User: The target is an ATPase with chaperone activity from Orrella, possibly just one domain of it, and the binder is a 93-residue minibinder.
Target sequence: MSDERQILIPQAFLRLYQHPVSGKPIAPRAWLEERHELCEDFSQLLAQQVQAKVLDLGITRDDALERVARGLDADPAPLSLSAQEISWVKSRVAEILYHG
Starting binder sequence: DEIEEIAEELVEELEEQLSSLPPEDRPIMEDVFDDAVEKIRRALEEAEEQGEEAEDVYFKIRAQFIIPFELAIRRLRRGRRRRRRRRRRRRRR

Predicted starting complex, target first:
């Protein structure tokens, strides 16, 4: 039981940390799992709060997404995320909002 | 004016998040809370100087400071033993 835990990391996230020639991960699996969990949790919370504010402000989902995307490019970056992680979060938030 | 109203609303939200913690956990986050409030106020002042639109500033500050603070709160409530102790599946086959 204790060692049968599997964490699925999306291929798009793994590509952020792959060697360009070999395609092999350039960071330990445990580190990748932690980074992905952080980015996923952030994306889920961000999407939830965007959906709530779309209702409160009466703006469109597309408008809110554009504003969020601009905000994610802010300096300092949220959670000190890398530019590649921010790009992944933008895509993930959009995916969550449109699959709902 | 409108920026100051945003600041008050956002700081109140941070206060509510901090208050959601059991009293014994609040001191852990108090320094983080104070730092976040200072950073939010400074970011809002800069946005006003740059003439940014209030709604853009609102979503930016939420992404930079509000949601990260809430995430930290949620991780504290979930407990400390959050492990990432995962089994290396390839080693267990």
């Amino acid at each position: 039981m204790s060692d049968e835990r599997q964490i699925l990391i999306p291929q798009a996230f793994l590509r952020l940390y792959q060697h360009p020639v070999s395609g092999k991960p350039i960071a330990p699996r445990a580190w990748l799992e932690e980074r992905h969990e952080l980015c996923e949790d952030f994306s889920q919370l961000l999407a939830q709060q965007v959906q709530a504010k779309v209702l409160d402000l009466g703006i469109t989902r597309d408008d809110a997404l554009e504003r969020v995307a601009r905000g994610l490019d802010a300096d300092p970056a949220p959670l000190s995320l890398s530019a590649q992680e921010i790009s992944w979060v933008k895509s993930r938030v959009a995916e969550i909002l449109y699959h709902g | 004016d409108e920026i100051e109203e945003i600041a008050e609303e956002l700081v109140e939200e941070l206060e509510e998040q901090l208050s959601s913690l059991p009293p014994e956990d609040r001191p852990i986050m108090e320094d983080v809370f104070d730092d976040a409030v200072e950073k939010i106020r400074r970011a809002l002042e800069e946005a006003e100087e740059q003439g940014e639109e209030a709604e853009d500033v609102y979503f930016k500050i939420r992404a930079q400071f509000i949601i990260p603070f809430e995430l930290a709160i949620r991780r504290l409530r979930r407990g400390r033993r959050r492990r990432r102790r995962r089994r290396r599946r390839r080693r267990r086959r």
None of these binders has been made or tested; the structures and the effects on binding are all computed. Take R78K first. Compared with the incumbent, here the starting design, does it have improved predicted binding?

Expert: No, R78K is predicted to bind on a par, so the incumbent stays. Position 78 is in the binder's helix 3, where R78 has no steady partner on the target. K78 gains a salt bridge with the target's E37. The swap keeps the positive charge, and one added bridge at this spot seems to be worth little.

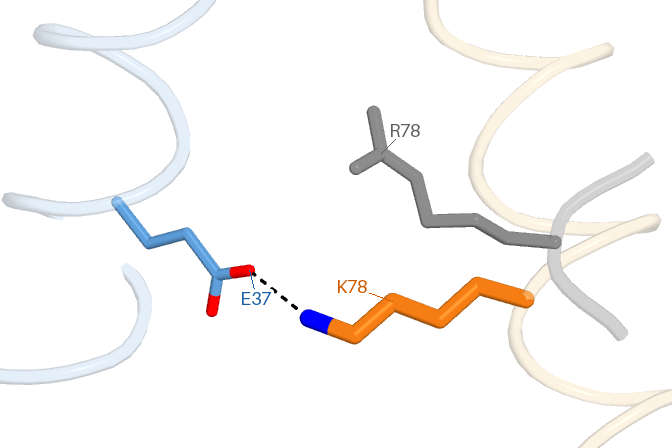
Close-up of R78K, with the old side chain gray, the new one orange and the target's E37 blue. Only one of the repeated predictions is pictured each time, with dashes for its possible hydrogen bonds; some don't hold up in repeat predictions, and the text doesn't count them.

User: Next is R62L, also in helix 3. Is this design a poorer predicted binder of the target than the incumbent?

Expert: No, R62L is predicted to be a better binder, and it becomes the incumbent. R62 hydrogen-bonds to the target's Q49. L62 gives that up and lies against the target's L46 and Q49 instead. Nearby, the binder's F59 now also reaches V50, and its A63 meets L72. A likely reason is that a greasy side chain suits L46 better than a charged one does.

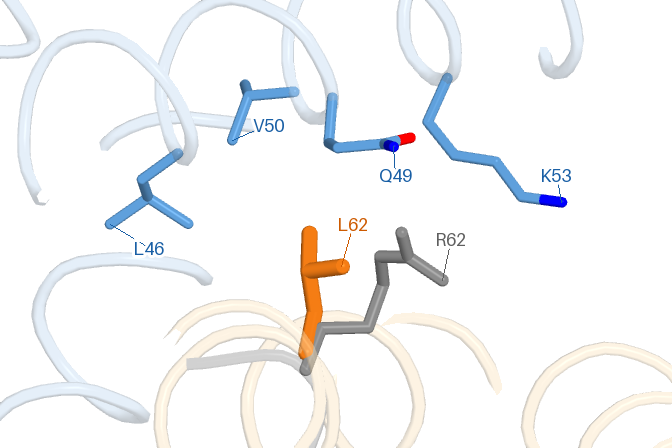
R62L beside the target's L46, Q49, V50 and K53.

User: On top of R62L, take Y58L. Does this swap reduce predicted binding to the target?

Expert: No, Y58L is predicted to increase it, and the swap is carried forward. Both Y58 and L58, in helix 3, rest against the target's K53. Elsewhere the binder's L71 gains contact with L79, while E9 loses its salt bridge with K53, L62 loses L46 and Q64 loses A74. Leucine can cover the carbon chain of a lysine without a polar group of its own to satisfy, which may help, but the contacts alone don't explain the gain.

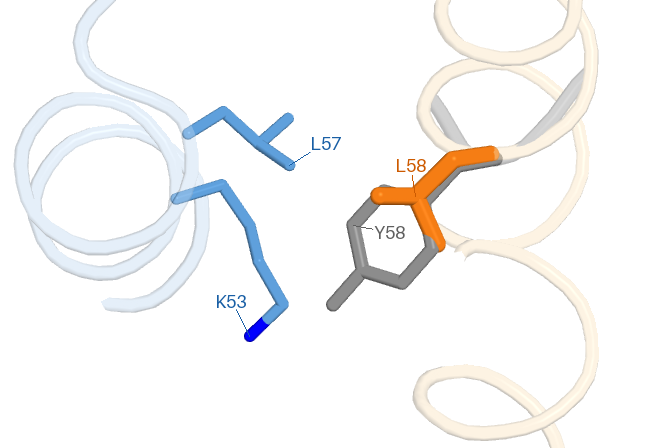
Y58L beside the target's K53 and L57.

User: Now four swaps together: I6V, F59G, I67F and R90Y. Compared with the incumbent, does this design have improved predicted binding?

Expert: No, predicted binding declines by a large margin, and the incumbent stays. In helix 1, I6 touches the target's K53 and V6 does not. In helix 3, F59 is buried among V50, K53, I59, A64, R67 and V68, whereas G59 only grazes R67 and G71. F67 keeps L46 and Q49 but loses the F42 and L45 that I67 also touches. Position 90 has no steady contact either way. Glycine has no side chain to fill the space F59 leaves, a probable part of the loss, though the swaps can't be separated.

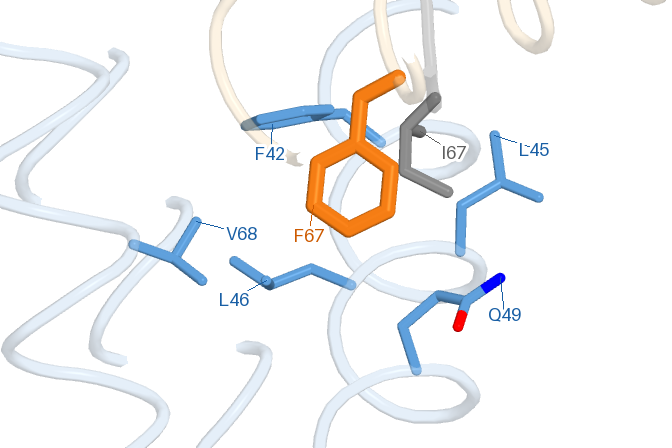
I67F beside the target's F42, L45, L46, Q49 and V68.

User: Another group, all in helix 3: E55I, K60I, I67M and R75N. Is this design a poorer predicted binder than the incumbent?

Expert: Yes, a far poorer one by prediction, and none of the four is kept. I55 still touches the target's R67 and adds L57 and I59, but it has no charge to offer R67. K60 lies against G71 and A74, and I60 hardly meets them. M67 keeps F42, L45 and L46 but loses Q49, and N75 has only a faint hold on L38, which R75 covers. Several contacts weaken at once, so the drop can't be pinned on one swap.

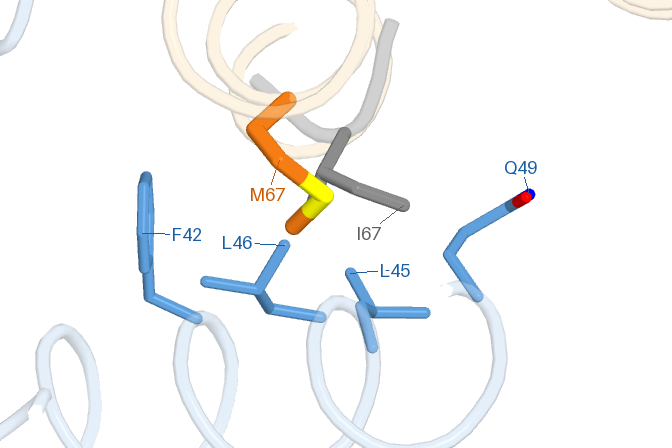
I67M beside the target's F42, L45, L46 and Q49.

User: What about I67W, P68M, L71E and R90H? Do they reduce predicted binding to the target?

Expert: Yes, they are predicted to reduce it greatly, so the incumbent stands. The whole binder shifts on the target. W67 keeps F42 but trades L45, L46 and Q49 for L79 and L81. P68 sits against F42 and L79, and L71 against L38, D41, F42, L45 and L79; M68 and E71 have no steady contact. Position 90 touches nothing before or after. Putting a negative charge at 71, in a greasy patch that also holds the target's acidic D41, is a plausible contributor, but the four swaps came together.

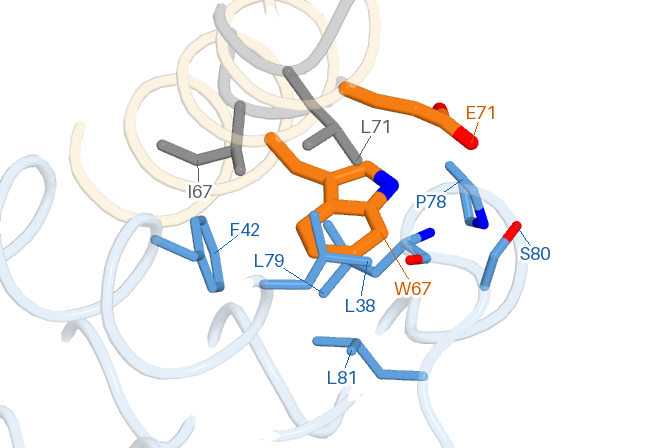
I67W and L71E, with the old binder laid onto the new pose, near the target's L38, F42, P78, L79, S80 and L81.

User: Try position 67 alone, with I67V. Compared with the incumbent, is predicted binding improved?

Expert: No, predicted binding is on a par, and I67V is not adopted here. V67 touches the same target residues as I67: F42, L45, L46 and Q49. The binder's E55 picks up a salt bridge with the target's R67 but also comes near the like-charged D63, while L71 and R75 let go of L38. Valine is only slightly smaller than isoleucine and just as greasy, which fits the small effect.

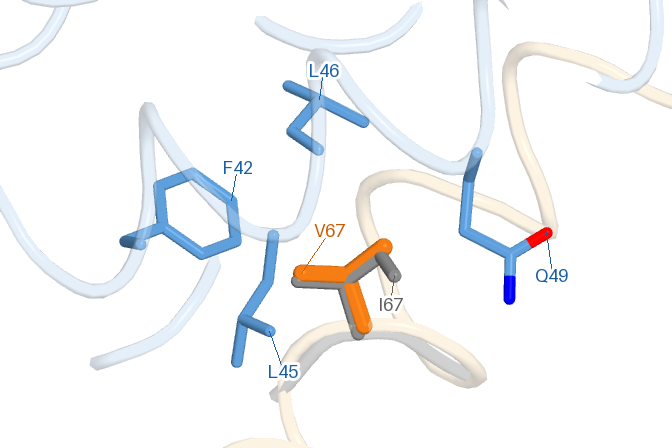
I67V beside the target's F42, L45, L46 and Q49.

User: Then E55D, F59H, R89K and R92E together. Is this design a poorer predicted binder than the incumbent?

Expert: Yes, it is predicted to be far poorer, and the incumbent stays. D55 keeps its place beside the target's R67 and adds a salt bridge there. H59 holds on to R67 and V68 and meets V54, but loses the V50, K53, I59 and A64 that F59 touches. Positions 89 and 92 have no steady contact in either design. Histidine is smaller and more polar than phenylalanine, so it probably fills this greasy pocket less well, though no single swap is isolated.

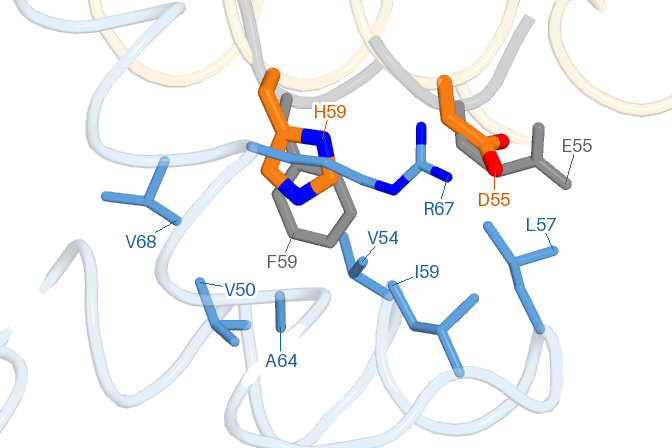
F59H and E55D beside the target's V50, V54, L57, I59, A64, R67 and V68.

User: And I67V with P68W, E70L and R89Q? Does this combination reduce predicted binding?

Expert: Yes, it is predicted to reduce it by a wide margin, and nothing is carried over. The binder again moves on the target. V67 now meets only L79, and W68 loses the F42 and L79 that P68 touches. L70 gains greasy contacts, reaching L38, D41 and F42 as well as the L45 that E70 already meets. Position 89 touches nothing either way. Since I67V alone is about neutral, the trouble more likely involves the other swaps, perhaps the bulk of tryptophan at 68.

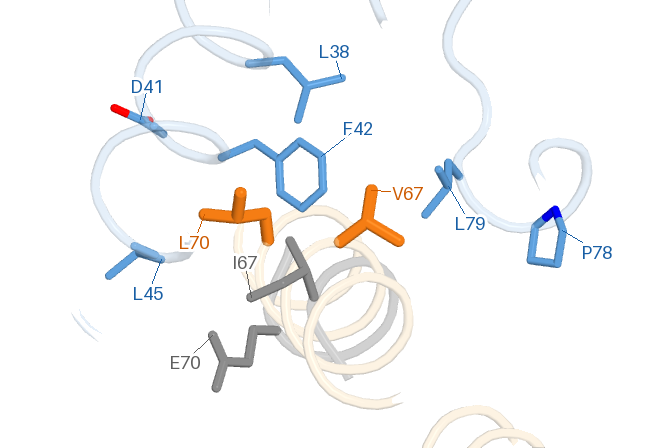
I67V and E70L, with the old binder laid onto the new pose, near the target's L38, D41, F42, L45, P78 and L79.

User: Back to a single swap in helix 1: I6E. Compared with the incumbent, does it have improved predicted binding?

Expert: No, it is predicted to be on a par, so I6 remains. I6 rests against the target's K53, and E6 forms a salt bridge with that lysine instead. E6 also lies near the target's D56, which carries the same negative charge. The attraction and the repulsion may roughly cancel.

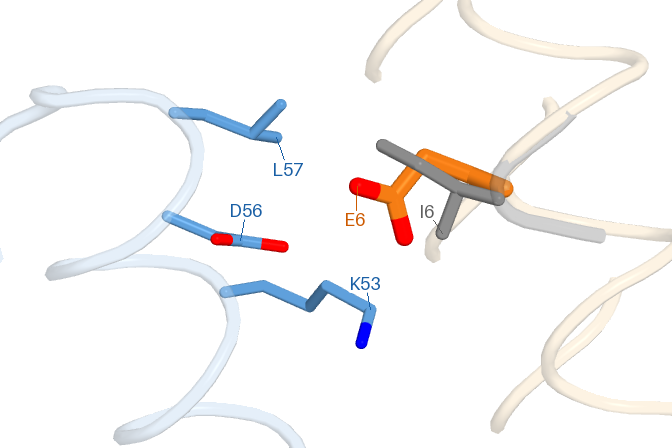
I6E beside the target's K53, D56 and L57.

User: Also in helix 1, take E13S. Is it a poorer predicted binder than the incumbent?

Expert: No, an equivalent one by prediction, and the incumbent is unchanged. E13 only brushes the target's Q49, and S13 has no steady contact at all. With so little contact to lose, a small effect is unsurprising.

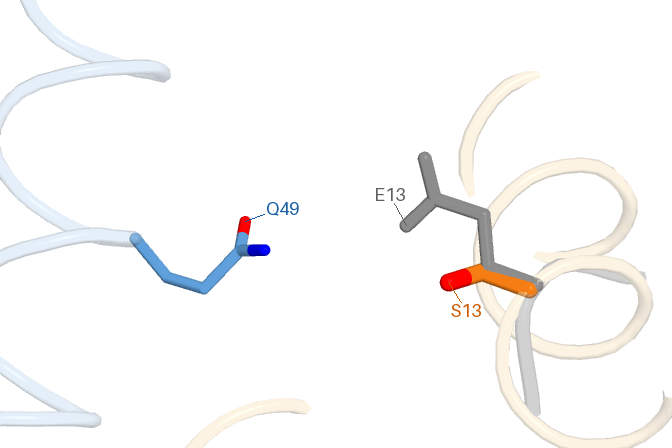
E13S near the target's Q49.

User: R91L is in the loop at the binder's far end. Does it reduce predicted binding?

Expert: No, predicted binding holds, and R91 stays. Neither R91 nor L91 has a steady partner on the target, so the swap probably has little to act on.

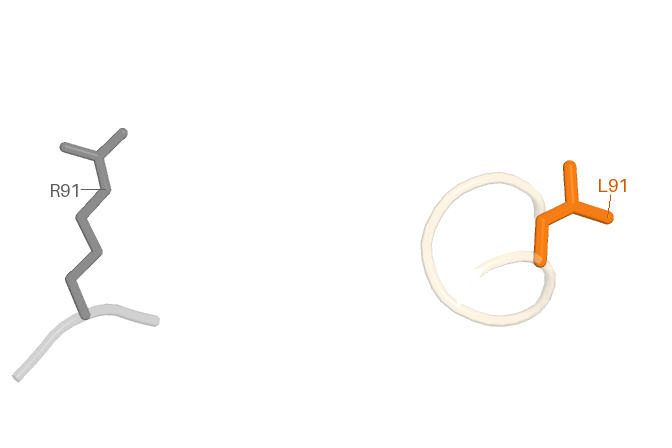
R91L, with the old binder laid onto the new pose; no target residue is close enough to be drawn.

User: Now E8R, E53D, Q64H and I67V together. Compared with the incumbent, does this design have improved predicted binding?

Expert: Yes, predicted binding improves, and all four swaps are carried forward. Position 8, in helix 1, has no steady contact before or after. In the loop, D53 keeps E53's salt bridge with the target's R67. Q64 hydrogen-bonds to the backbone of A74 and P76; H64 bonds to the backbone of G71 and P76 and also lies against A74 and P78. V67 keeps I67's neighbors. E55 gains a salt bridge with R67, though it sits close to D63. The aromatic ring of H64 may suit the loop around P76 and P78, but its share of the gain isn't isolated.

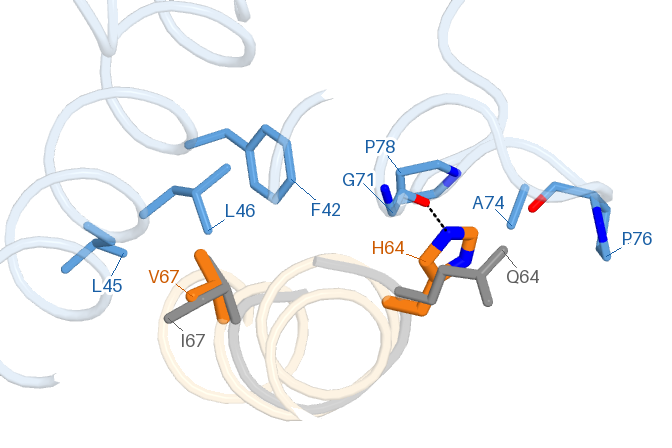
Q64H and I67V beside the target's F42, L45, L46, G71, A74, P76 and P78.

User: On this new incumbent, take L10Y in helix 1. Is it a poorer predicted binder?

Expert: Yes, it is predicted to be poorer, and L10 stays. L10 and Y10 both rest against the target's K53. Elsewhere, E13 gains a hydrogen bond to Q49 and L62 regains L46, while E70 loses its hydrogen bond to Q49 and R75 loses L38. These mixed changes don't clearly account for the decline; the larger, more polar tyrosine may simply fit less well.

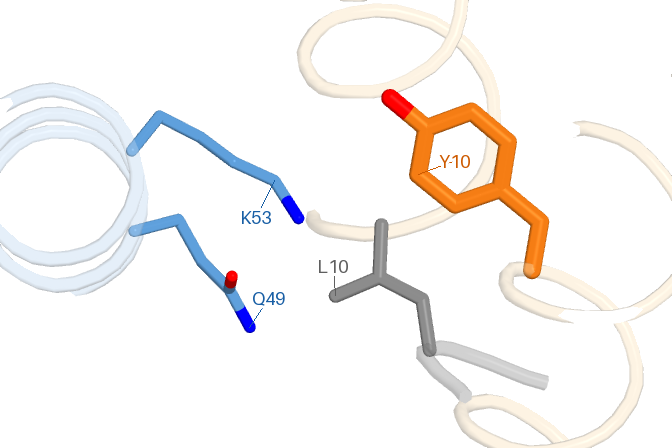
L10Y beside the target's Q49 and K53.

User: Next, four in helix 3: D56Y, F59L, P68F and L71K. Do they reduce predicted binding?

Expert: Yes, they are predicted to reduce it drastically, and the incumbent stays. The model doesn't settle on a reliable placement for this design, so its new contacts can't be read. What is at stake is clear from the incumbent: D56 forms salt bridges with the target's R67 and R70, F59 fills its greasy pocket, P68 touches F42 and L79, and L71 spans L38 to L79. D56Y removes the negative charge facing two arginines, a likely cost, but the swaps can't be told apart.

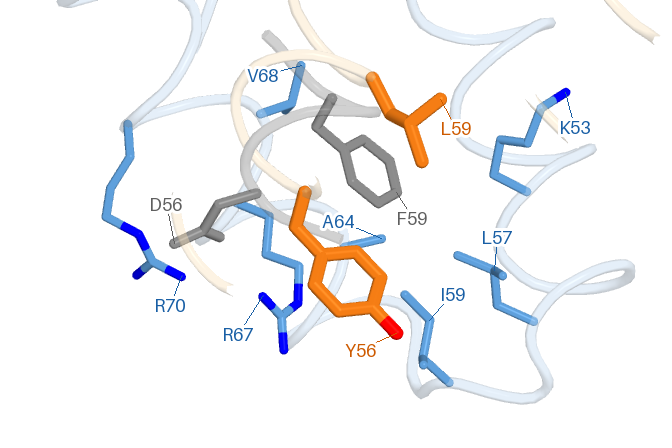
F59L and D56Y, laid onto the earlier design's pose, near the target's K53, L57, I59, A64, R67, V68 and R70.

User: And R82S, farther along helix 3? Compared with the incumbent, is predicted binding improved?

Expert: No, predicted binding is on a par, and R82 stays. R82 makes a salt bridge with the target's E37, and S82 touches nothing steadily. The binder's R78 also pairs with E37, which may be why losing one bridge matters little.

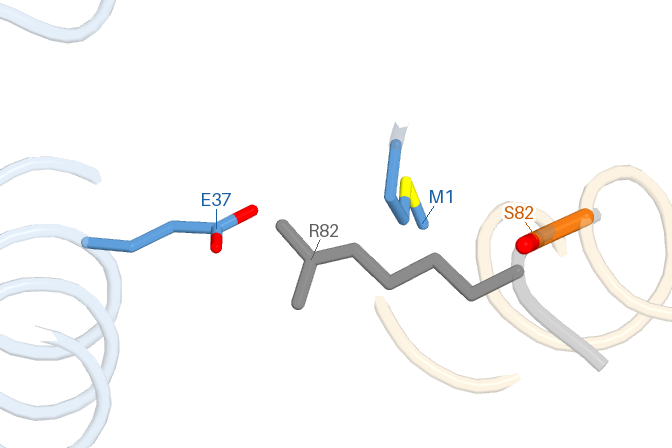
R82S near the target's M1 and E37.

User: Which design is best overall, and how does it differ from the start?

Expert: The best is the incumbent that carries R62L, Y58L, E8R, E53D, Q64H and I67V. It is predicted to bind far better than the starting design.
Best binder sequence: DEIEEIARELVEELEEQLSSLPPEDRPIMEDVFDDAVEKIRRALEEAEEQGEDAEDVLFKILAHFIVPFELAIRRLRRGRRRRRRRRRRRRRR

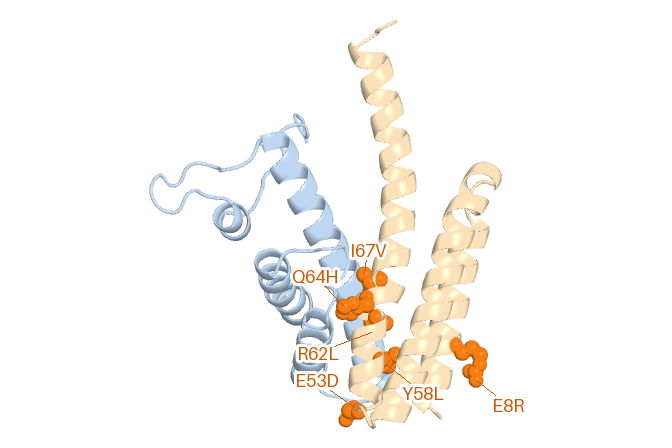
The whole complex, target pale blue and binder pale orange, with the side chains that differ from the start as orange spheres.

User: So what does this target want from a binder?

Expert: The predictions favor a helix 3 with a greasy face and charged edges. At its center, F59 fills the pocket between V50 and V68; glycine, histidine and leucine there appear only in designs that fall far behind, always alongside other swaps. Leucine is favored at 58, against K53, and at 62, beside Q49. Position 67 takes isoleucine or valine about equally, while phenylalanine, methionine and tryptophan appear only in losing groups. P68 and L71 cover the patch around F42 and L79, and the groups that change them do badly, so keeping them is the safer choice.

Around that face, the target's R67 and R70 call for acids, supplied by D53, E55 and D56. H64 suits the loop at G71 to P78, though its benefit is not isolated. In helix 1, L10 is preferred to tyrosine, while position 6 tolerates glutamate. Single swaps at 13, 78, 82 and 91 change little, so they are poor places to look for gains. What to avoid, as far as these predictions go, is shrinking F59, putting charge at 71, or changing several core positions at once.